# Mutations in a minibinder against adenine phosphoribosyltransferase

The binder covers a surface of adenine phosphoribosyltransferase formed by short helical stretches and nearby loops, where small and nonpolar side chains lie among polar and charged ones. The starting design, an 81-residue minibinder, meets it mainly through helices 2 and 4, with further contacts from helix 1 and the following loop. All structures and binding outcomes described here are computed, not measured.

Target sequence: MTSLRPEDFATTPDWPKPGVLFYDIGPVMRDAALLATTTGELIDLSRELVGDVDYVVAPEARGFLFGPALAVALGAGFIPARKPDKLPPKTSSADYALEYGVEQLHIHDHELDGARVLIHDDLLATGGTACALVELMSRAGAVAVGASFVSEIPSLAGREALAELPVAALVTLG

Starting binder: MTERERRLQLVRIINRYDPEEAEFLEASAELTRKIVGRLKAARANGDAAGAQEIFDFIDENPLKSPNQGAALRLIKSRFSQ

Computed backbone of the complex, before any changes:
């Protein structure tokens, strides 16, 4: 069985600006066989990492690429963490800056006392988004028991930022 | 909408890397590595005073970088317990 590999991503040097290497998951998403393999590998990785969980939590937008399928496969609910202008009132929030910009993530105001949650996103960079999700889940009474990702850029120290939370990623970029 | 335009829209949705912040991201990662490394060493050596110095540094500095704030708060929380 062939794991998802860095070369399965398209890269575009100097886009959108000079000096940037742009990693494009598009080829993975458009290829039905590769999409299925990636989804299956992410499910297996996540199950091995955390076992049973009550919820998978992922941020918009790219955390929604695999998050719902992961939750379904794990027998868990899916909690979308949305931008403030996308949710009704009465949301919980944590202040954070995205790895790529400054935004606040919100979830619906929901008591999750004792729930075990898996944090998920497509990419682990500096870890700021994932750390904000850990805070949001804690404020809702839940316990983050691990974090799984499709990819990571280890030079940006996201694993270190998540401290001793169990972390797994399918592929290393960069 | 053309196929090229639809592909570009998908790329923007999927990839959120901001090239103008690349230098900031590297500096943030370096600080994270140093802090975690020092906290792990303090734990291994039973150096509560050394760990407290790092916690104090985190308390005095997270307001200057929102991206680092969530990470530094989590690090402090995990190593304080």
């Amino acid at each position: 069985m062939t794991s998802l590999r860095p070369e399965d991503f398209a890269t575009t040097p100097d886009w959108p600006k000079p000096g940037v290497l742009f990693y494009d998951i598009g080829p993975v998403m458009r290829d039905a066989a590769l999409l299925a393999t990636t989804t299956g590998e992410l499910i297996d990785l996540s199950r091995e990492l955390v076992g049973d969980v009550d919820y998978v939590v992922a941020p918009e937008a790219r955390g929604f690429l695999f998050g719902p399928a992961l939750a379904v496969a794990l027998g868990a609910g899916f909690i979308p963490a949305r931008k403030p202008d996308k949710l009704p009132p009465k949301t919980s929030s944590a202040d954070y800056a995205l790895e790529y910009g400054v935004e606040q993530l919100h979830i619906h105001d929901h008591e999750l006392d004792g729930a075990r949650v898996l944090i998920h996103d497509d990419l682990l960079a500096t870890g700021g988004t994932a750390c904000a999700l850990v805070e949001l889940m804690s404020r809702a009474g839940a316990v983050a028991v691990g974090a799984s990702f499709v990819s990571e850029i280890p030079s940006l120290a996201g694993r270190e930022a998540l401290a001793e939370l169990p972390v797994a990623a399918l592929v290393t970029l960069g | 909408m053309t196929e090229r335009e639809r592909r570009l829209q998908l790329v923007r949705i999927i990839n959120r890397y901001d090239p103008e912040e690349a230098e900031f991201l590297e500096a943030s990662a370096e600080l994270t590595r140093k802090i975690v490394g020092r906290l792990k060493a303090a734990r291994a050596n039973g150096d509560a005073a050394g760990a407290q110095e790092i916690f104090d540094f985190i308390d005095e500095n997270p307001l200057k970088s929102p991206n680092q704030g969530a990470a530094l708060r989590l690090i402090k929380s995990r190593f304080s317990q």

Each round mutates the working design, the best-ranked sequence so far, and is compared with it.

## Round 1: N67K+I75R

In binder helix 4, N67 grazes target G101 and G128, and I75 rests against target A161. The pair is predicted to weaken binding and is dropped. The variant cannot be placed reliably on the target. A long, charged side chain may suit nonpolar A161 poorly, but neither mutation is tested alone.

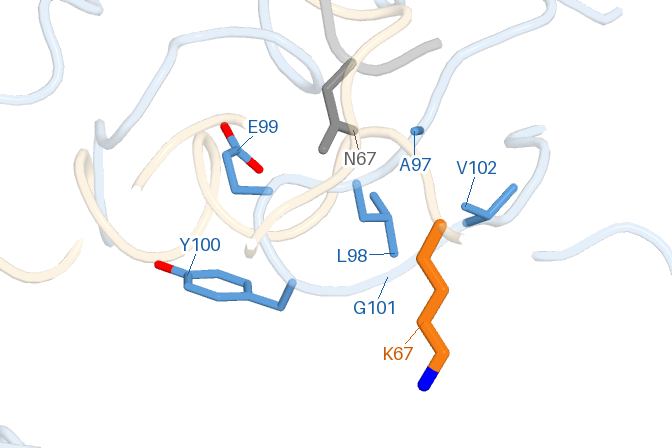
N67K, with the variant superimposed on the earlier pose near target A97 to V102, showing the old side chain in gray, the new one in orange and target residues in blue. Here and below, any dashes link polar atoms that lie close in one sampled model; the description keeps to bonds found in a majority of the models.

## Round 2: P66G

Binder P66, in helix 4, has no consistent contact with the target. Glycine ranks about level, and proline stays. Although the variant's placement is uncertain, the result suggests that proline's rigidity contributes little here.

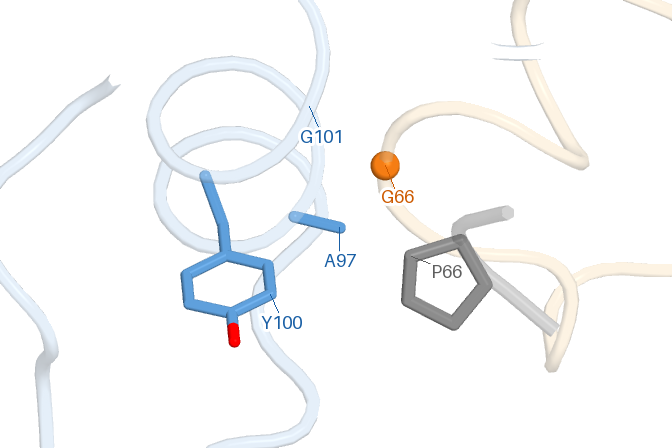
P66G, with target A97, Y100 and G101.

## Round 3: R78W

Binder R78, in helix 4, lies against target A163. Tryptophan brings no clear predicted change and is not kept. The binder shifts, and the ring spreads along target L162 to L165, so covering more surface does not by itself improve the ranking.

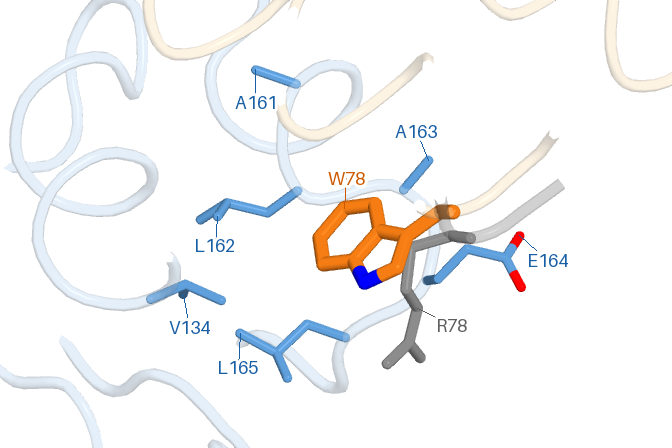
R78W, with target V134 and A161 to L165.

## Round 4: L74E

Binder L74, in helix 4, nestles against target C131 and L162. Glutamate is expected to hurt binding, so leucine remains. No dependable bound arrangement emerges. A likely reason is the cost of stripping water from a carboxylate and setting it against nonpolar side chains.

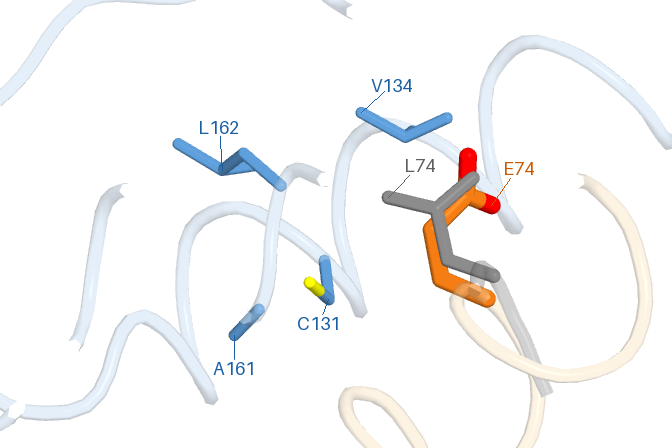
L74E, with target C131, V134, A161 and L162.

## Round 5: I14L+L74F

Binder I14, in helix 1, makes a backbone hydrogen bond to target R62, while L74 contacts target C131 and L162. The ranking hardly moves, and neither mutation is retained. In a shifted pose, L14 meets target V20 and F74 adds target V134, but binder A70 leaves C131. The patch appears to accept an aromatic ring, with no net benefit in this pairing.

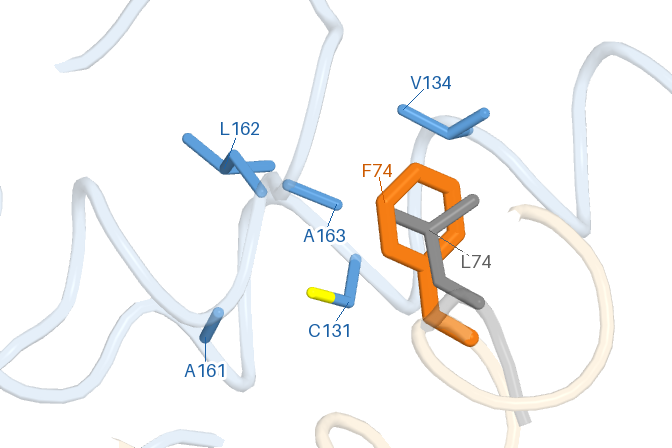
L74F, with target C131, V134 and A161 to A163.

## Round 6: I13V+E21L

Binder I13, in helix 1, only brushes target R62, and binder E21, in the following loop, makes marginal contact with target Y100 and G101. The variant ranks lower and is discarded. Its position on the target is unresolved, and such faint original contacts do not explain the loss.

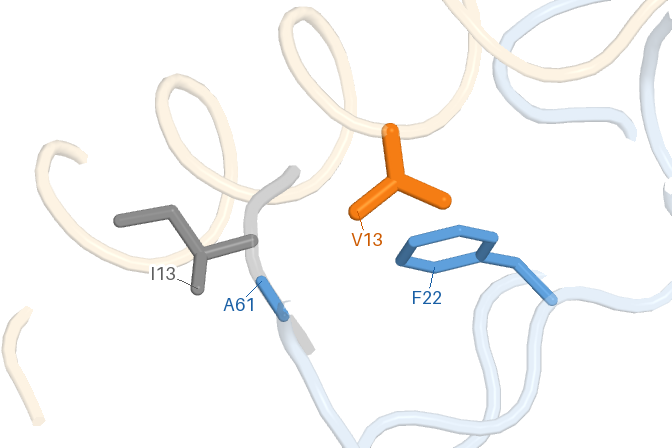
I13V, with the variant superimposed on the earlier pose near target F22 and A61.

## Round 7: R16E+T32V

Binder R16, in helix 1, leans on target R62, and T32, in helix 2, touches target A157, E160 and A161. Predicted binding is essentially unchanged, and the working design stands. As the binder moves, E16 finds no steady partner and V32 keeps E160 and A161. Binder I75 reaches target A163, and R78 hydrogen-bonds to that residue's backbone. These new contacts may offset the lost ones.

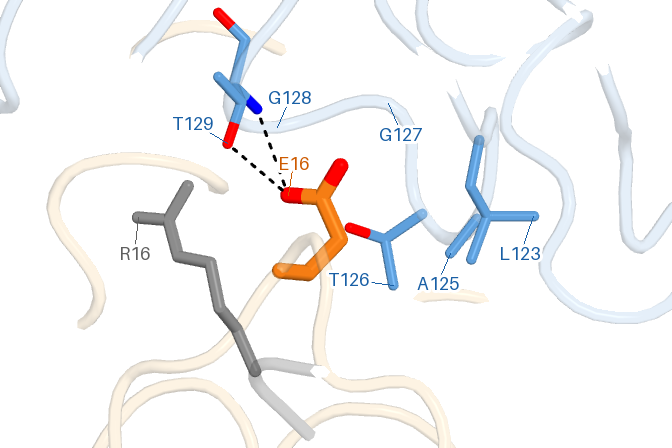
R16E, with the earlier binder superimposed on the new pose near target L123 and A125 to T129.

## Round 8: P19E

Binder P19, in the loop after helix 1, sits against target P16 and K17. Glutamate gives a predicted gain, and P19E enters the working design. E19 itself holds no steady target contact, but the binder repositions and its Q68 gains a hydrogen bond to target T126. The benefit is probably indirect: removing proline may free the loop and let helix 4 settle differently.

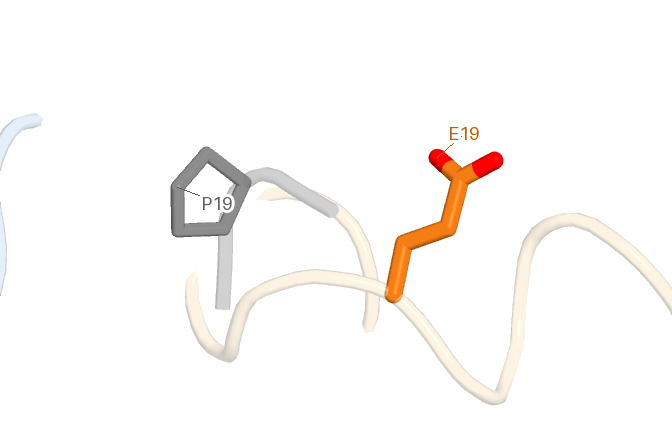
P19E, with the earlier binder superimposed on the new pose and no target residue near enough to be drawn.

## Round 9: S28P+F79D

Binder S28, in helix 2, lightly touches target T126, and F79, in helix 4, skims target A163. The predicted loss is large, and both mutations are dropped. No reliable pose is found. Proline can break a helix, and aspartate removes an aromatic group that may support the fold, so either could disturb the binder's own structure.

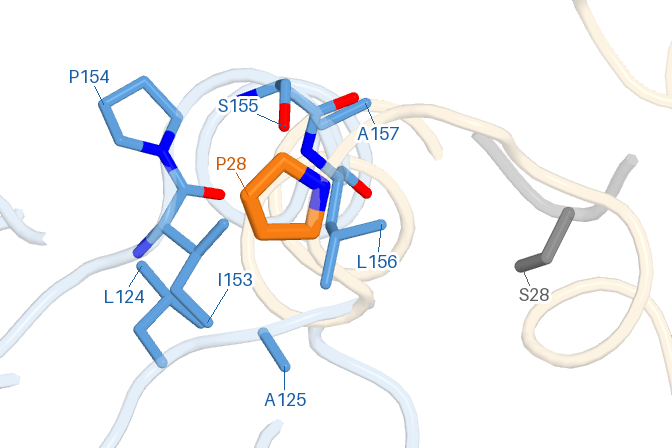
S28P, with the variant superimposed on the earlier pose near target L124, A125 and I153 to A157.

## Round 10: N67D

In the working design, binder N67 now lies against target G128 and T129 and hydrogen-bonds to T129. Aspartate is predicted to weaken binding and is not adopted. In the altered pose, D67 keeps G128, loses T129 and sits near target D85. Binder Q68 loses its bond to T126, although binder N15 gains one to the backbone of target Y23. Repulsion between the aspartates and the loss of the amide's hydrogen-bond donor are plausible causes.

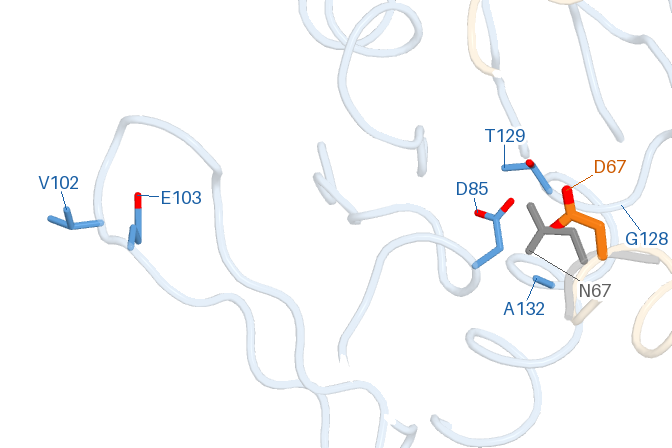
N67D, with target D85, V102, E103, G128, T129 and A132.

## Round 11: E20D+E21D

Binder loop residues E20 and E21 have no stable target contacts in the working design. With both shortened, the variant ranks far higher and becomes the working design. The pose changes: D20 rests against target P16 and K17, while D21 and the unchanged binder D18 form salt bridges with K17. Binder L25 also gains target V20, and N67 gains target A132. Shorter side chains may gather negative charge more closely around the lysine, though neither mutation can be credited alone.

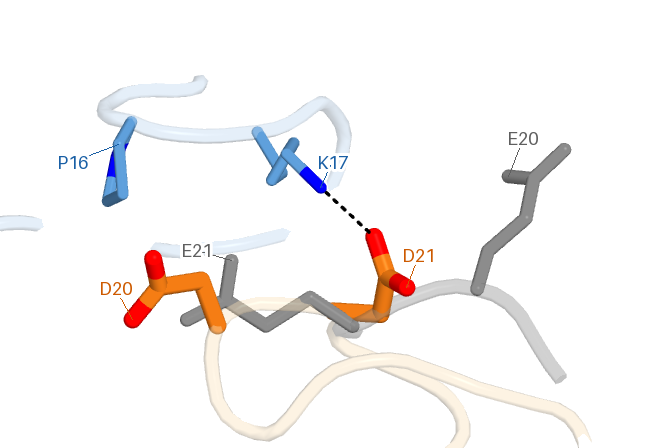
E20D+E21D, with target P16 and K17.

## Round 12: L74R

Binder L74 now contacts target C131, V134 and L162. Arginine is predicted to be roughly neutral, and leucine is retained. R74 keeps C131 and L162 and hydrogen-bonds to the backbone of target L162 and A163. Binder R78 gains a salt bridge with target E164, while L25 loses target V20. Unlike glutamate, arginine can probably lay its long hydrocarbon stem on the patch while its tip finds backbone oxygens.

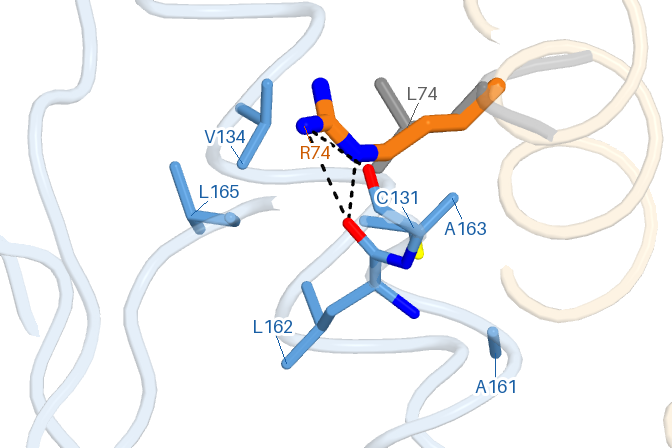
L74R, with target C131, V134, A161 to A163 and L165.

## Round 13: P66F

Binder P66 now touches target V102. Phenylalanine is expected neither to help nor to hurt, and it is set aside. The ring reaches target Y100, G101 and A132, while binder L25 loses target V20. As with glycine, side-chain size seems to matter little here.

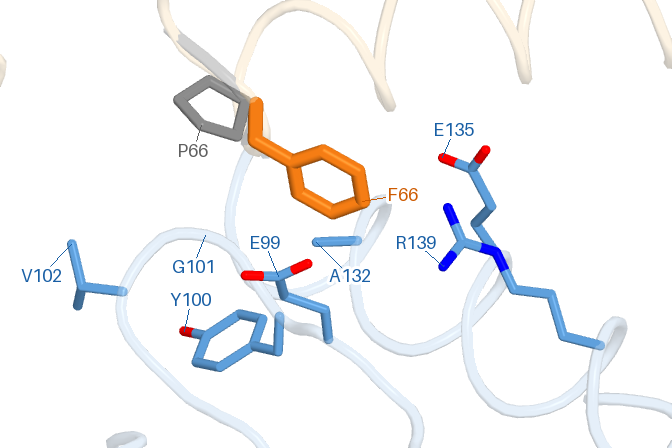
P66F, with target E99 to V102, A132, E135 and R139.

## Round 14: D20Q+P66N

Binder D20 lies against target P16 and K17, and P66 against target V102. The variant ranks alongside the working design and does not replace it. Q20 keeps only P16, N66 has no persistent partner, and binder D18 loses its salt bridge with K17. The loop apparently tolerates less charge, perhaps because D21 still pairs with the lysine.

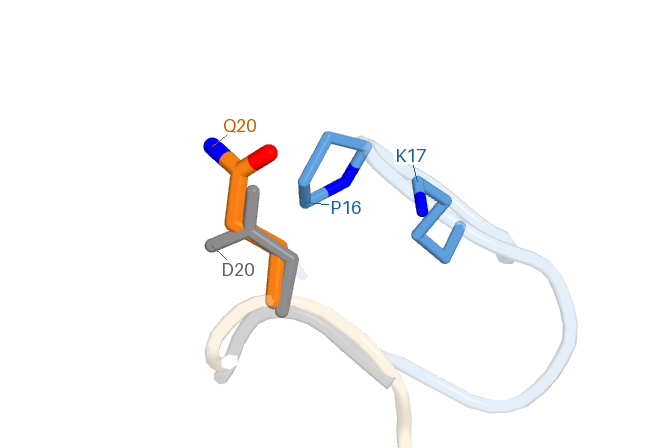
D20Q, with target P16 and K17.

## Round 15: N67T

Binder N67 contacts target G128, T129 and A132, with a hydrogen bond to T129. Threonine leaves predicted binding about the same and is not carried forward. T67 touches target E99, G128 and T129 without that bond, while binder Q68 gains one to the backbone of G128. A compact, uncharged polar residue may be sufficient here.

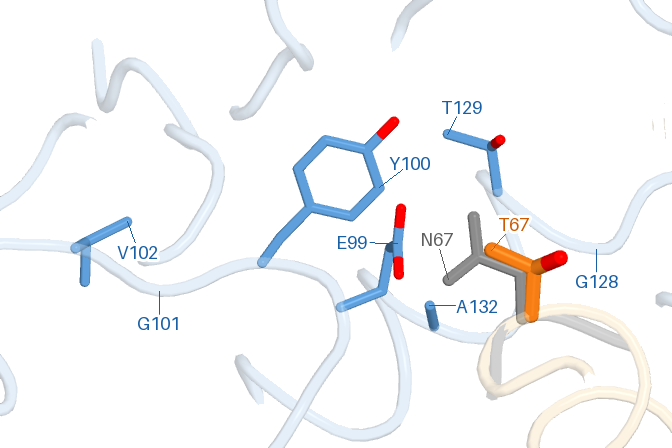
N67T, with target E99 to V102, G128, T129 and A132.

## Round 16: A29E

Binder A29, in helix 2, fits against target L156. Glutamate is predicted to weaken binding greatly, so alanine stays. E29 touches target S155 to A157, but binder L25 and S28 lose target V20 and T126, respectively, and binder R33 loses its hydrogen bond to the S155 backbone. A larger, charged side chain in this close nonpolar contact probably disturbs the seating of helix 2.

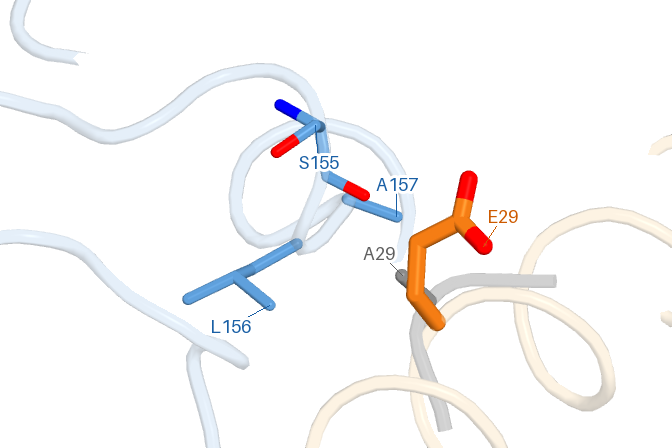
A29E, with target S155, L156 and A157.

## Final design: P19E+E20D+E21D

The best design carries the loop mutations from rounds 8 and 11. It ranks far higher than the start, and its interface is predicted with confidence.

Final binder: MTERERRLQLVRIINRYDEDDAEFLEASAELTRKIVGRLKAARANGDAAGAQEIFDFIDENPLKSPNQGAALRLIKSRFSQ

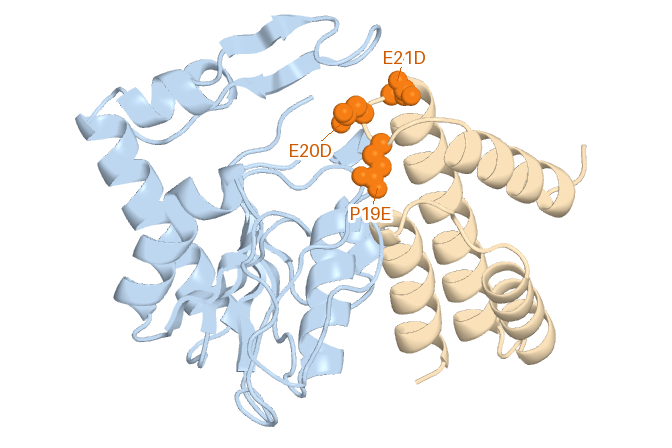
The whole final complex, with the target in pale blue, the binder in pale orange and the P19E+E20D+E21D side chains as orange spheres.

## What the predictions favor

The predictions favor an acidic binder loop beside target K17, with glutamate rather than proline at position 19 and short aspartates at 20 and 21. D18 and D21 supply the salt bridges, while position 20 appears to tolerate glutamine.

In binder helix 2, they favor a small residue at 29 against target L156, flanked by the contacts of L25, S28, T32 and R33. In helix 4, position 74 suits a side chain with enough nonpolar surface to cover target C131 and L162, and position 67 suits a compact, neutral polar one beside target G128 and T129. Binder A70, A71 and I75 add nonpolar contacts, Q68 hydrogen-bonds to target T126, and R43 and R73 pair with target E164 and E135, though none of these is tested alone. The substitutions tried at 66 and 78 bring no predicted gain.

The predictions argue against acidic residues at binder positions 29, 67 and 74. They also disfavor N67K+I75R, I13V+E21L and especially S28P+F79D, without showing which member of each pair is responsible.